Researcher: The target is the S23 ribosomal protein from Bacteroidota: MVEKTKFKFEKLRIWQDAMNLGEQINLIADDFPKKEAYNLSSQICRAADSVALNISEGSIVQSKPEFRKFLGYSVRSLAEVVTCLYKASNRAYISDKEFEKLYDCCFKLMNMIIAFRNKI

The starting design is an antibody Fv: VH: QVQLVQSGAEVKKPGSSVKVSCKASGGNFIFAITHWVRQAPGQGLEWMGGIDPFFDRTDYNQRFKGRVTITADESTSTAYMELSSLRSEDTAVYYCARDSDDSSAIGGFAYWGQGTLVTVSS VL: DIVMTQTPLSLSVTPGQPASISCRSSQSLLSEFGGNLLHWYLQKPGQSPQLLIYFASNRASGVPDRFSGSGSGTDFTLKISRVEAEDVGVYYCMQELPDTATFGQGTKLEIK

Co-folded model of the target and the binder:
């Protein structure tokens, strides 16, 4: 069996949770109307995927100031996801229950990233 | 749930050294900073230093730099604090404490060991 | 070096009455991301310190809602809305930066 956790960031909970968020957002965005394929669906998926991508990129440089900068980009991407969730809710593409679940996930993840950034 | 278990109390002579261990269970050891805090009898809390295993970096309170050495062994999830050239004023309870790792939004020292009394007397 | 100053250093409170503890930092603890890097601990008699409030205003897990924290920048307050016998001990504020930490002198709370 190939060792799956060769990169240190693979063991970061914030990275694992960001990867999961990206998958959850992709699933709900796949159900948006086709008119959104190059609009809201594209916007929310790219923002959600950017959360994990910035965490991993920042971790590789092995510089605390640079890592903190990339964690800041992840927090900004989460704000974009939340805005897109409000748009999806306002257009009735997701239920109130789906909105609340994903909103809370984003809020929890954002606070975990901020707390981690403040400590490194 | 993170738990920190420290080594037992010690009685030392002036001029000797002491090494206190702090074994962690739970949590994500490599992404958590382990801190050492001491408390002399009847006194407040004093931060001594901390170790970050991810960046392999140790930071010391200037007051103790030169006498204190903090290390960690990831394979056993254990941090160590060694204080050399002991004096009577080093008699204190020594705590290990842990920042939360990246698995929570908690700040500050969320987890504490039970404390280790080190008595320095001739 | 950051200096953390607590007032009062000792507080005697009738059970059921409120209590308030002040903590001042010699420099701002407001991070560039809007969080205050200030935490509160309670050390009950004979016990290890326990985290009470983190980032100035967030209660740690298991902390009763009669405890609240407030403040920003350099001035912070811990409030207990109704003091109970189990609240006795020494309260410490602490600043936490990535490379250092500093405790206040402590505030001893007693029941009168």
């Amino acid at each position: 069996m190939v060792e799956k956790t060769k990169f240190k960031f693979e063991k970061l909970r914030i990275w694992q949770d960001a990867m999961n968020l990206g998958e959850q957002i992709n699933l709900i965005a796949d159900d948006f109307p086709k008119k959104e394929a190059y609009n809201l669906s594209s916007q929310i998926c790219r923002a959600a995927d950017s959360v994990a991508l910035n965490i991993s990129e920042g971790s590789i440089v092995q510089s605390k100031p640079e890592f903190r900068k990339f964690l800041g980009y992840s927090v900004r991407s989460l704000a974009e996801v939340v805005t897109c969730l409000y748009k999806a809710s306002n257009r009735a593409y997701i239920s109130d229950k789906e909105f609340e679940k994903l909103y809370d996930c984003c809020f929890k993840l954002m606070n975990m990233i901020i707390a981690f950034r403040n400590k490194i | 749930q993170v738990q920190l278990v420290q080594s037992g109390a010690e009685v030392k002579k002036p001029g000797s050294s002491v090494k206190v261990s702090c074994k962690a269970s739970g949590g994500n050891f490599i992404f958590a900073i382990t801190h050492w805090v001491r408390q002399a009898p009847g006194q407040g809390l004093e931060w001594m230093g901390g170790i970050d295993p991810f960046f392999d970096r140790t930071d010391y309170n200037q007051r103790f730099k030169g006498r204190v050495t903090i290390t960690a062994d990831e394979s056993t999830s254990t941090a160590y604090m060694e204080l050399s050239s002991l004096r009577s004023e080093d008699t204190a309870v020594y705590y290990c404490a842990r920042d939360s790792d990246d698995s929570s939004a908690i700040g500050g020292f969320a987890y504490w060991g039970q404390g280790t009394l080190v008595t320095v007397s001739s | 070096d950051i200096v953390m100053t607590q007032t009062p250093l000792s507080l005697s409170v009738t059970p059921g009455q409120p209590a308030s503890i002040s903590c001042r930092s010699s420099q701002s603890l407001l991070s560039e991301f809007g969080g205050n890097l200030l935490h509160w601990y309670l050390q009950k008699p004979g016990q290890s310190p326990q985290l009470l409030i983190y980032f100035a205003s967030n209660r740690a897990s298991g902390v009763p809602d009669r405890f609240s924290g407030s403040g920003s920048g350099t001035d912070f307050t811990l409030k207990i809305s109704r003091v109970e016998a189990e609240d006795v001990g020494v309260y410490y504020c602490m600043q936490e930066l990535p490379d250092t930490a500093t405790f206040g002198q402590g505030t001893k709370l007693e029941i009168k």

How does it sit?

Modeller: I number each chain sequentially, marking heavy-chain residues HC and light-chain residues LC; unmarked residues are the target's. All structures and binding changes here come from a prediction model's assessment of each variant, not from measurement.

CDR-H1 lies against Lys8, Lys11 and Leu12, while CDR-H2 covers Gln62, Lys64 and Phe67. CDR-H3 spans from Leu12, Arg13 and Ile14 to the target's C-terminal helix, where it hydrogen-bonds to Lys119. The light chain meets that same end at Ala115, Arg117, Asn118 and Ile120. This design is our reference until a variant outranks it.

Researcher: What happens with HC Ala105→Gly and LC Phe33→Ile together?

Modeller: Predicted binding is reduced. In the reference, HC Ala105 in CDR-H3 touches Asn111 and Met112, and LC Phe33 in CDR-L1 rests against Arg117. The variant cannot be placed reliably. Both mutations remove nonpolar surface, which may loosen the fit, but this step cannot separate their effects.

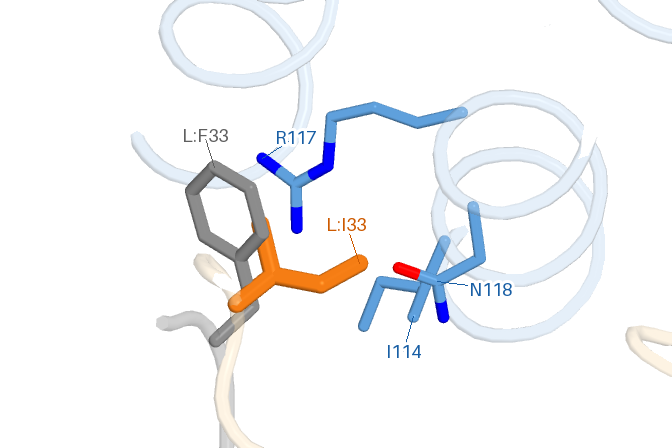
LC Phe33→Ile, overlaid on the reference pose, with the old side chain gray, the new one orange, and target Ile114, Arg117 and Asn118 blue. Throughout, dashed lines are the polar contacts of just the one model drawn; a bond that most other predictions lack is treated as absent in the text.

Researcher: And HC Asp102→Glu, in CDR-H3?

Modeller: The mutation is computed to be unfavorable. The aspartate nestles among Leu12, Arg13, Ile14 and Phe116, hydrogen-bonding to the backbone of Arg13 and Ile14. The variant's pose is uncertain. Glutamate keeps the charge, so its extra methylene probably carries the carboxylate out of position.

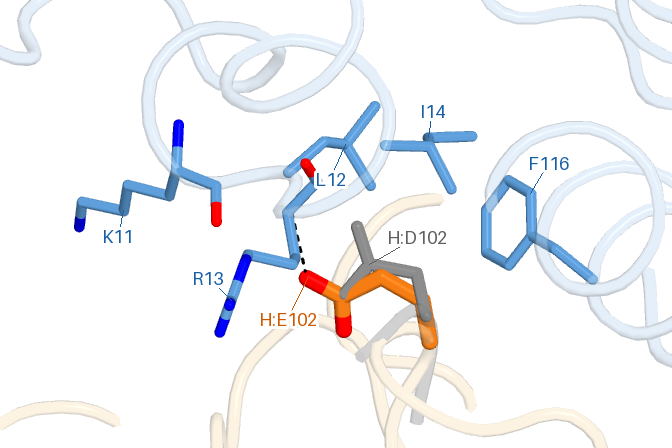
HC Asp102→Glu beside target Leu12, Arg13, Ile14 and Phe116.

Researcher: What about HC Phe55→Leu, in CDR-H2?

Modeller: The modelled interface deteriorates. The ring lies across Gln62, Lys64 and Phe67. No dependable pose emerges with leucine, but the result suggests that hydrophobicity alone is insufficient and a broad, flat side chain suits this patch.

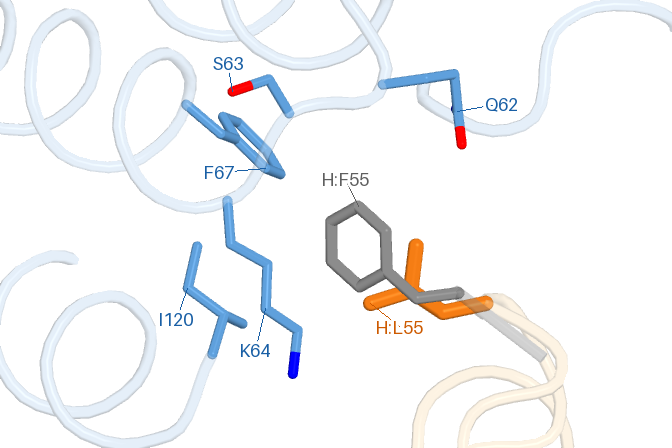
HC Phe55→Leu, overlaid on the reference pose, near target Gln62, Lys64 and Phe67.

Researcher: How does LC Gly35→Gln fare?

Modeller: Predicted affinity is higher, and this variant becomes the reference. The CDR-L1 glycine has no consistent target contact, whereas glutamine leans on Ile114 and hydrogen-bonds to Asn118. Its length and terminal amide seem to suit these neighboring nonpolar and polar residues. HC Asp52 also gains packing against Lys64.

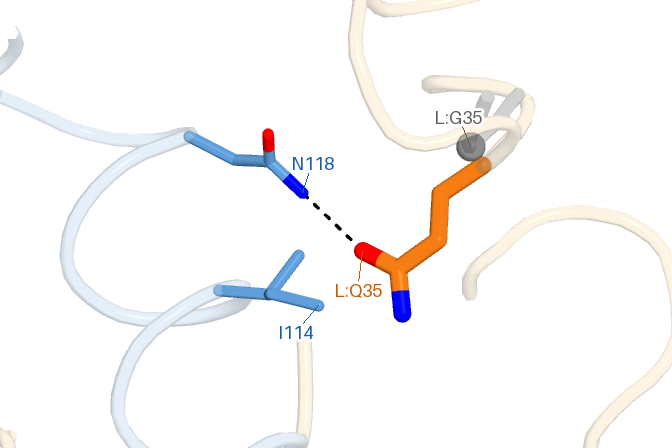
LC Gly35→Gln with target Ile114 and Asn118.

Researcher: On that background, what does HC Asp102→Phe do?

Modeller: Predicted binding is sharply reduced. A phenyl ring cannot replace aspartate's hydrogen bonds to the Arg13 and Ile14 backbone, and it may crowd the site. That is an inference, since the variant's placement is unresolved.

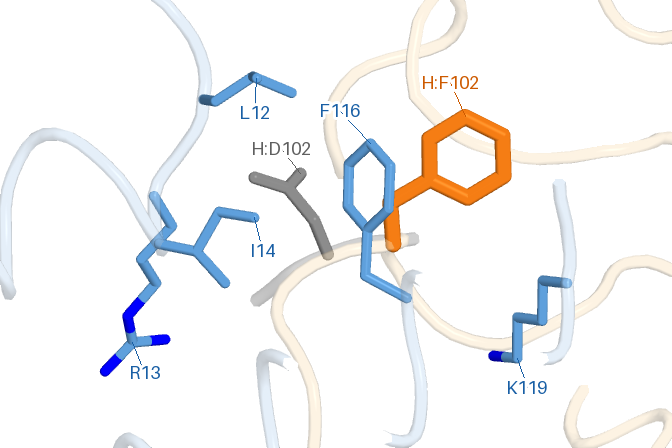
HC Asp102→Phe among target Leu12, Arg13, Ile14 and Phe116.

Researcher: And HC Asn28→Asp, in CDR-H1?

Modeller: Predicted affinity is lower. Asparagine only grazes Lys11 in the reference, and aspartate finds no lasting contact despite that nearby positive charge. Elsewhere, LC Phe33 loses touch with Gly72. These small changes do not clearly explain the result.

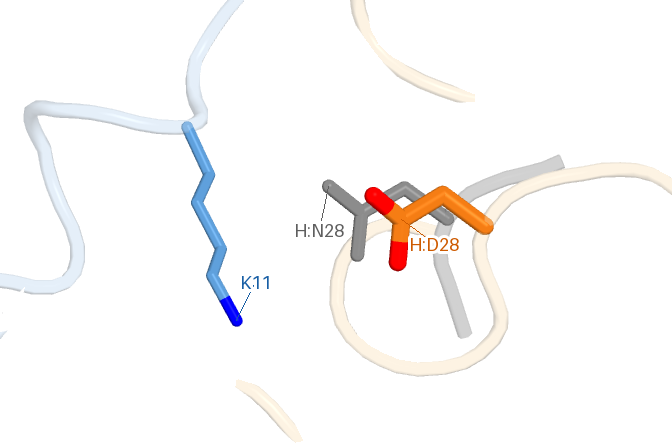
HC Asn28→Asp with target Lys11.

Researcher: What follows from LC Pro98→Phe, in CDR-L3?

Modeller: The modelled interface deteriorates severely. Proline sits against Ile120, the target's terminal residue, and the variant has no trustworthy pose. Phenylalanine may be too bulky here, or the loop may depend on proline's restricted backbone.

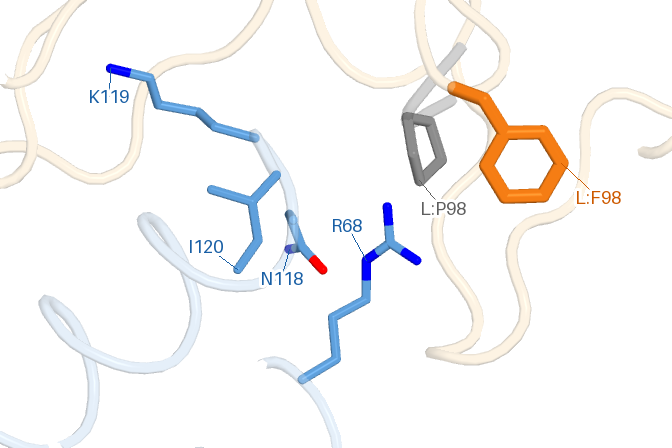
LC Pro98→Phe near target Arg68, Asn118, Lys119 and Ile120.

Researcher: How about HC Phe31→Asn?

Modeller: This step is computed to be strongly unfavorable. The CDR-H1 ring contacts Lys8, Lys11 and Leu12. Lysine's long hydrocarbon stem offers nonpolar surface, as leucine does, and a small polar amide presumably covers it poorly. The variant's own contacts cannot be assigned with confidence.

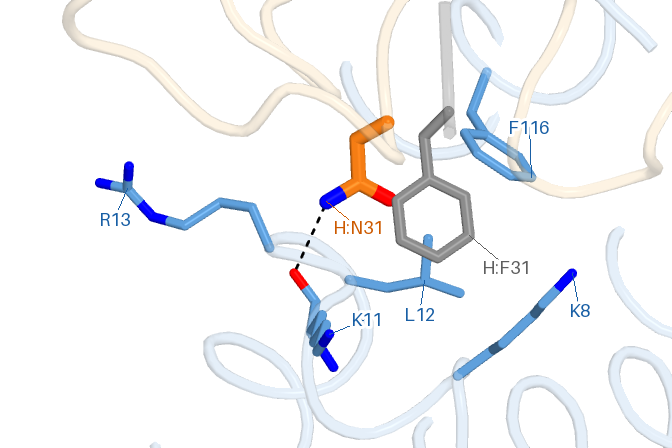
HC Phe31→Asn beside target Lys8, Lys11 and Leu12.

Researcher: What does HC Asp102→His give?

Modeller: Much lower predicted affinity, with no reliable placement. Histidine can form hydrogen bonds, but it is larger than aspartate and mostly neutral. Taken with glutamate and phenylalanine, it suggests that the backbone at Arg13 and Ile14 favors a short, negatively charged acceptor.

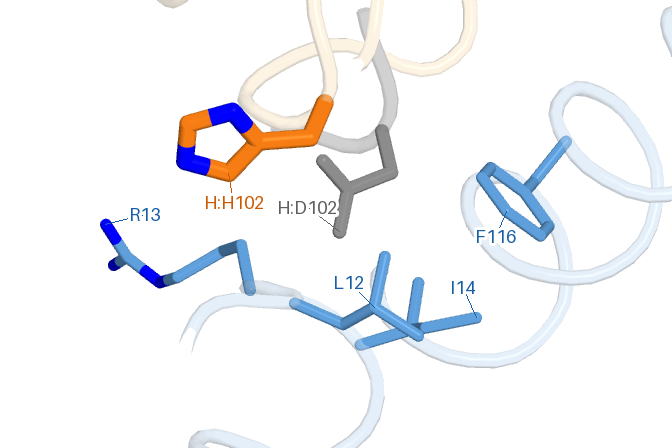
HC Asp102→His with target Leu12, Arg13, Ile14 and Phe116.

Researcher: And HC Asp52→Phe, in CDR-H2?

Modeller: Predicted binding is greatly improved, making this the new reference. Aspartate forms a salt bridge with Lys64. Phenylalanine still lies against that lysine and also reaches Phe116 and Ile120, so burial of nonpolar surface is a likely benefit.

The surroundings adjust too. HC Asp59 takes over the salt bridge, and the positive charge of HC Arg57 is no longer close to that of Lys64. HC Ile33 meets Ile120 as LC Pro98 leaves it, and HC Phe55 gains contact with Ser59. A salt bridge can apparently be given up when a neighbor can supply it.

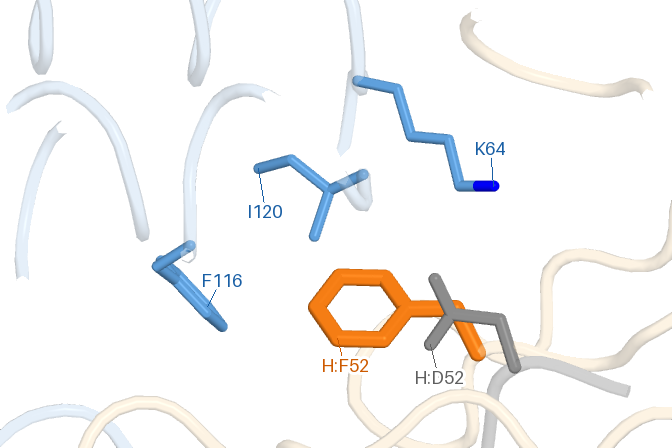
HC Asp52→Phe with target Lys64, Phe116 and Ile120.

Researcher: What does LC Phe33→Ile do alone on this reference?

Modeller: Predicted affinity is far lower. Here the ring spans Gly72, Val75, Ile114 and Arg117, while isoleucine keeps only Ile114. HC Phe55 also loses Ser59. The smaller, branched side chain seems unable to bridge these helical stretches.

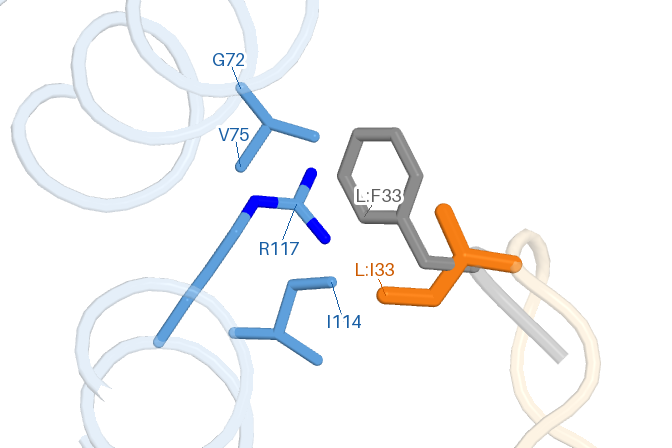
LC Phe33→Ile among target Gly72, Val75, Ile114 and Arg117.

Researcher: What about HC Arg57→Thr with LC Ser31→Ala?

Modeller: The modelled interface improves, and both mutations join the reference. In CDR-H2, arginine rests against Lys64, which threonine only brushes. In CDR-L1, serine and alanine alike make marginal contact with Asn118. Elsewhere, HC Asp101 regains a backbone hydrogen bond to Lys119 and LC Gln35 regains its hydrogen bond to Asn118, though HC Ile33 loses contact with Lys119. Removing a positive charge near a lysine may help, but neither mutation can be credited alone.

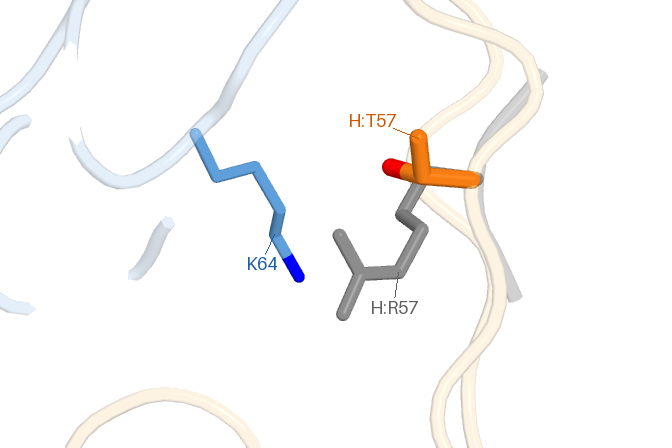
HC Arg57→Thr beside target Lys64.

Researcher: And HC Phe55→Ser with HC Ser103→Val?

Modeller: Together they are computed to be unfavorable. The ring covers Ser59, Gln62, Ser63, Lys64 and Phe67, of which serine retains only Gln62. Valine in CDR-H3 touches Arg13, as its predecessor does. HC Asp101 loses its bond to Lys119, while HC Asn28 gains one to the Lys11 backbone and HC Phe31 meets Lys8. Losing the ring is a plausible cause, consistent with the leucine variant, but valine's effect is not isolated.

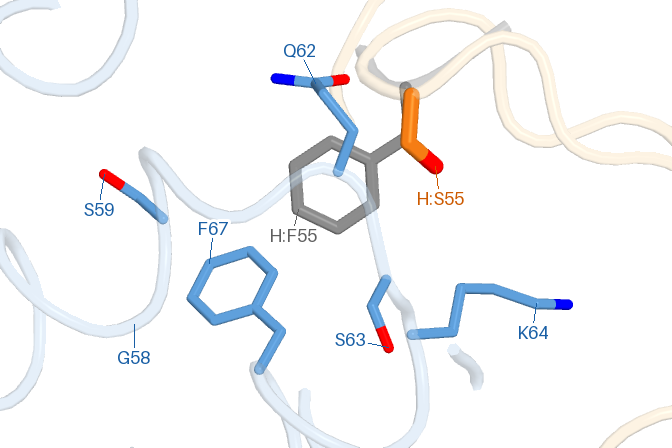
HC Phe55→Ser near target Ser59, Gln62, Ser63, Lys64 and Phe67.

Researcher: How do HC Ser103→Trp and LC Phe33→Thr fare together?

Modeller: Predicted binding is greatly reduced. Tryptophan still contacts just Arg13. Threonine keeps Ile114 and adds packing and a hydrogen bond with Asn118, but gives up Gly72, Val75 and Arg117. The salt bridge from LC Glu32 to Arg76 also disappears, as does the packing of HC Asp102 against Ile14 and LC Gln35 against Ile114. The isoleucine result points toward the missing ring, although tryptophan may contribute.

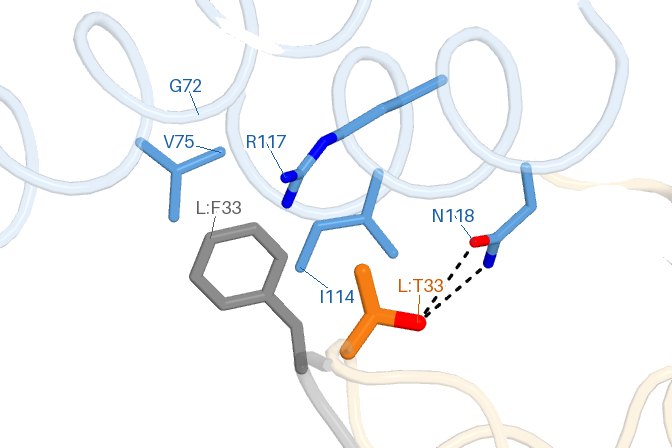
LC Phe33→Thr with target Gly72, Val75, Ile114, Arg117 and Asn118.

Researcher: Which design ranks highest overall?

Modeller: The one carrying HC Asp52→Phe, HC Arg57→Thr, LC Ser31→Ala and LC Gly35→Gln. Its interface is confidently modelled, and its predicted binding is greatly improved over the start. Its sequence is: VH: QVQLVQSGAEVKKPGSSVKVSCKASGGNFIFAITHWVRQAPGQGLEWMGGIFPFFDTTDYNQRFKGRVTITADESTSTAYMELSSLRSEDTAVYYCARDSDDSSAIGGFAYWGQGTLVTVSS VL: DIVMTQTPLSLSVTPGQPASISCRSSQSLLAEFGQNLLHWYLQKPGQSPQLLIYFASNRASGVPDRFSGSGSGTDFTLKISRVEAEDVGVYYCMQELPDTATFGQGTKLEIK

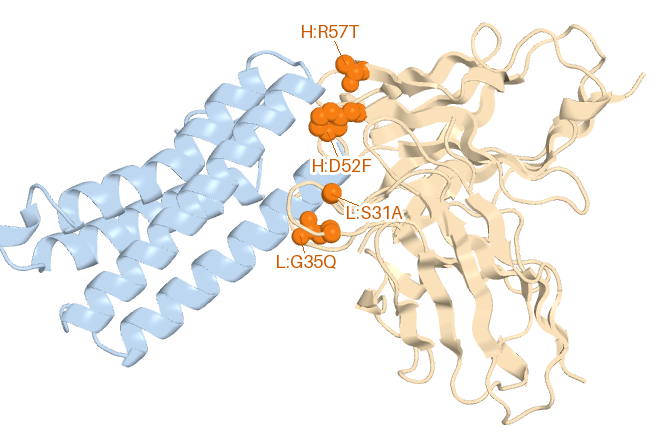
The whole final complex, with the target pale blue, the binder pale orange, and side chains differing from the start as orange spheres.

Researcher: So what does this target want from a binder?

Modeller: The predictions favor aromatic rings over its nonpolar surfaces: HC Phe31 at Lys11 and Leu12, HC Phe52 at Phe116 and Ile120, HC Phe55 around Lys64 and Phe67, and LC Phe33 between Val75 and Ile114. They also favor polar groups with suitable reach, namely the short HC Asp102 at the Arg13 and Ile14 backbone and the longer LC Gln35 at Asn118.

Around these, CDR-H3 hydrogen-bonds to Lys119, and acidic residues meet the target's positive charges: HC Asp59 at Lys64, HC Glu74 at Lys8, LC Glu32 at Arg76 and Arg117, and LC Asp99 at Lys64 and Arg68. HC Thr57 and LC Ala31 are favored as a pair.

The predictions argue against shrinking those rings, enlarging HC Asp102, or putting a bulky ring in place of LC Pro98. Nor is extra negative charge automatically useful, as aspartate in place of HC Asn28 finds no partner and lowers predicted affinity.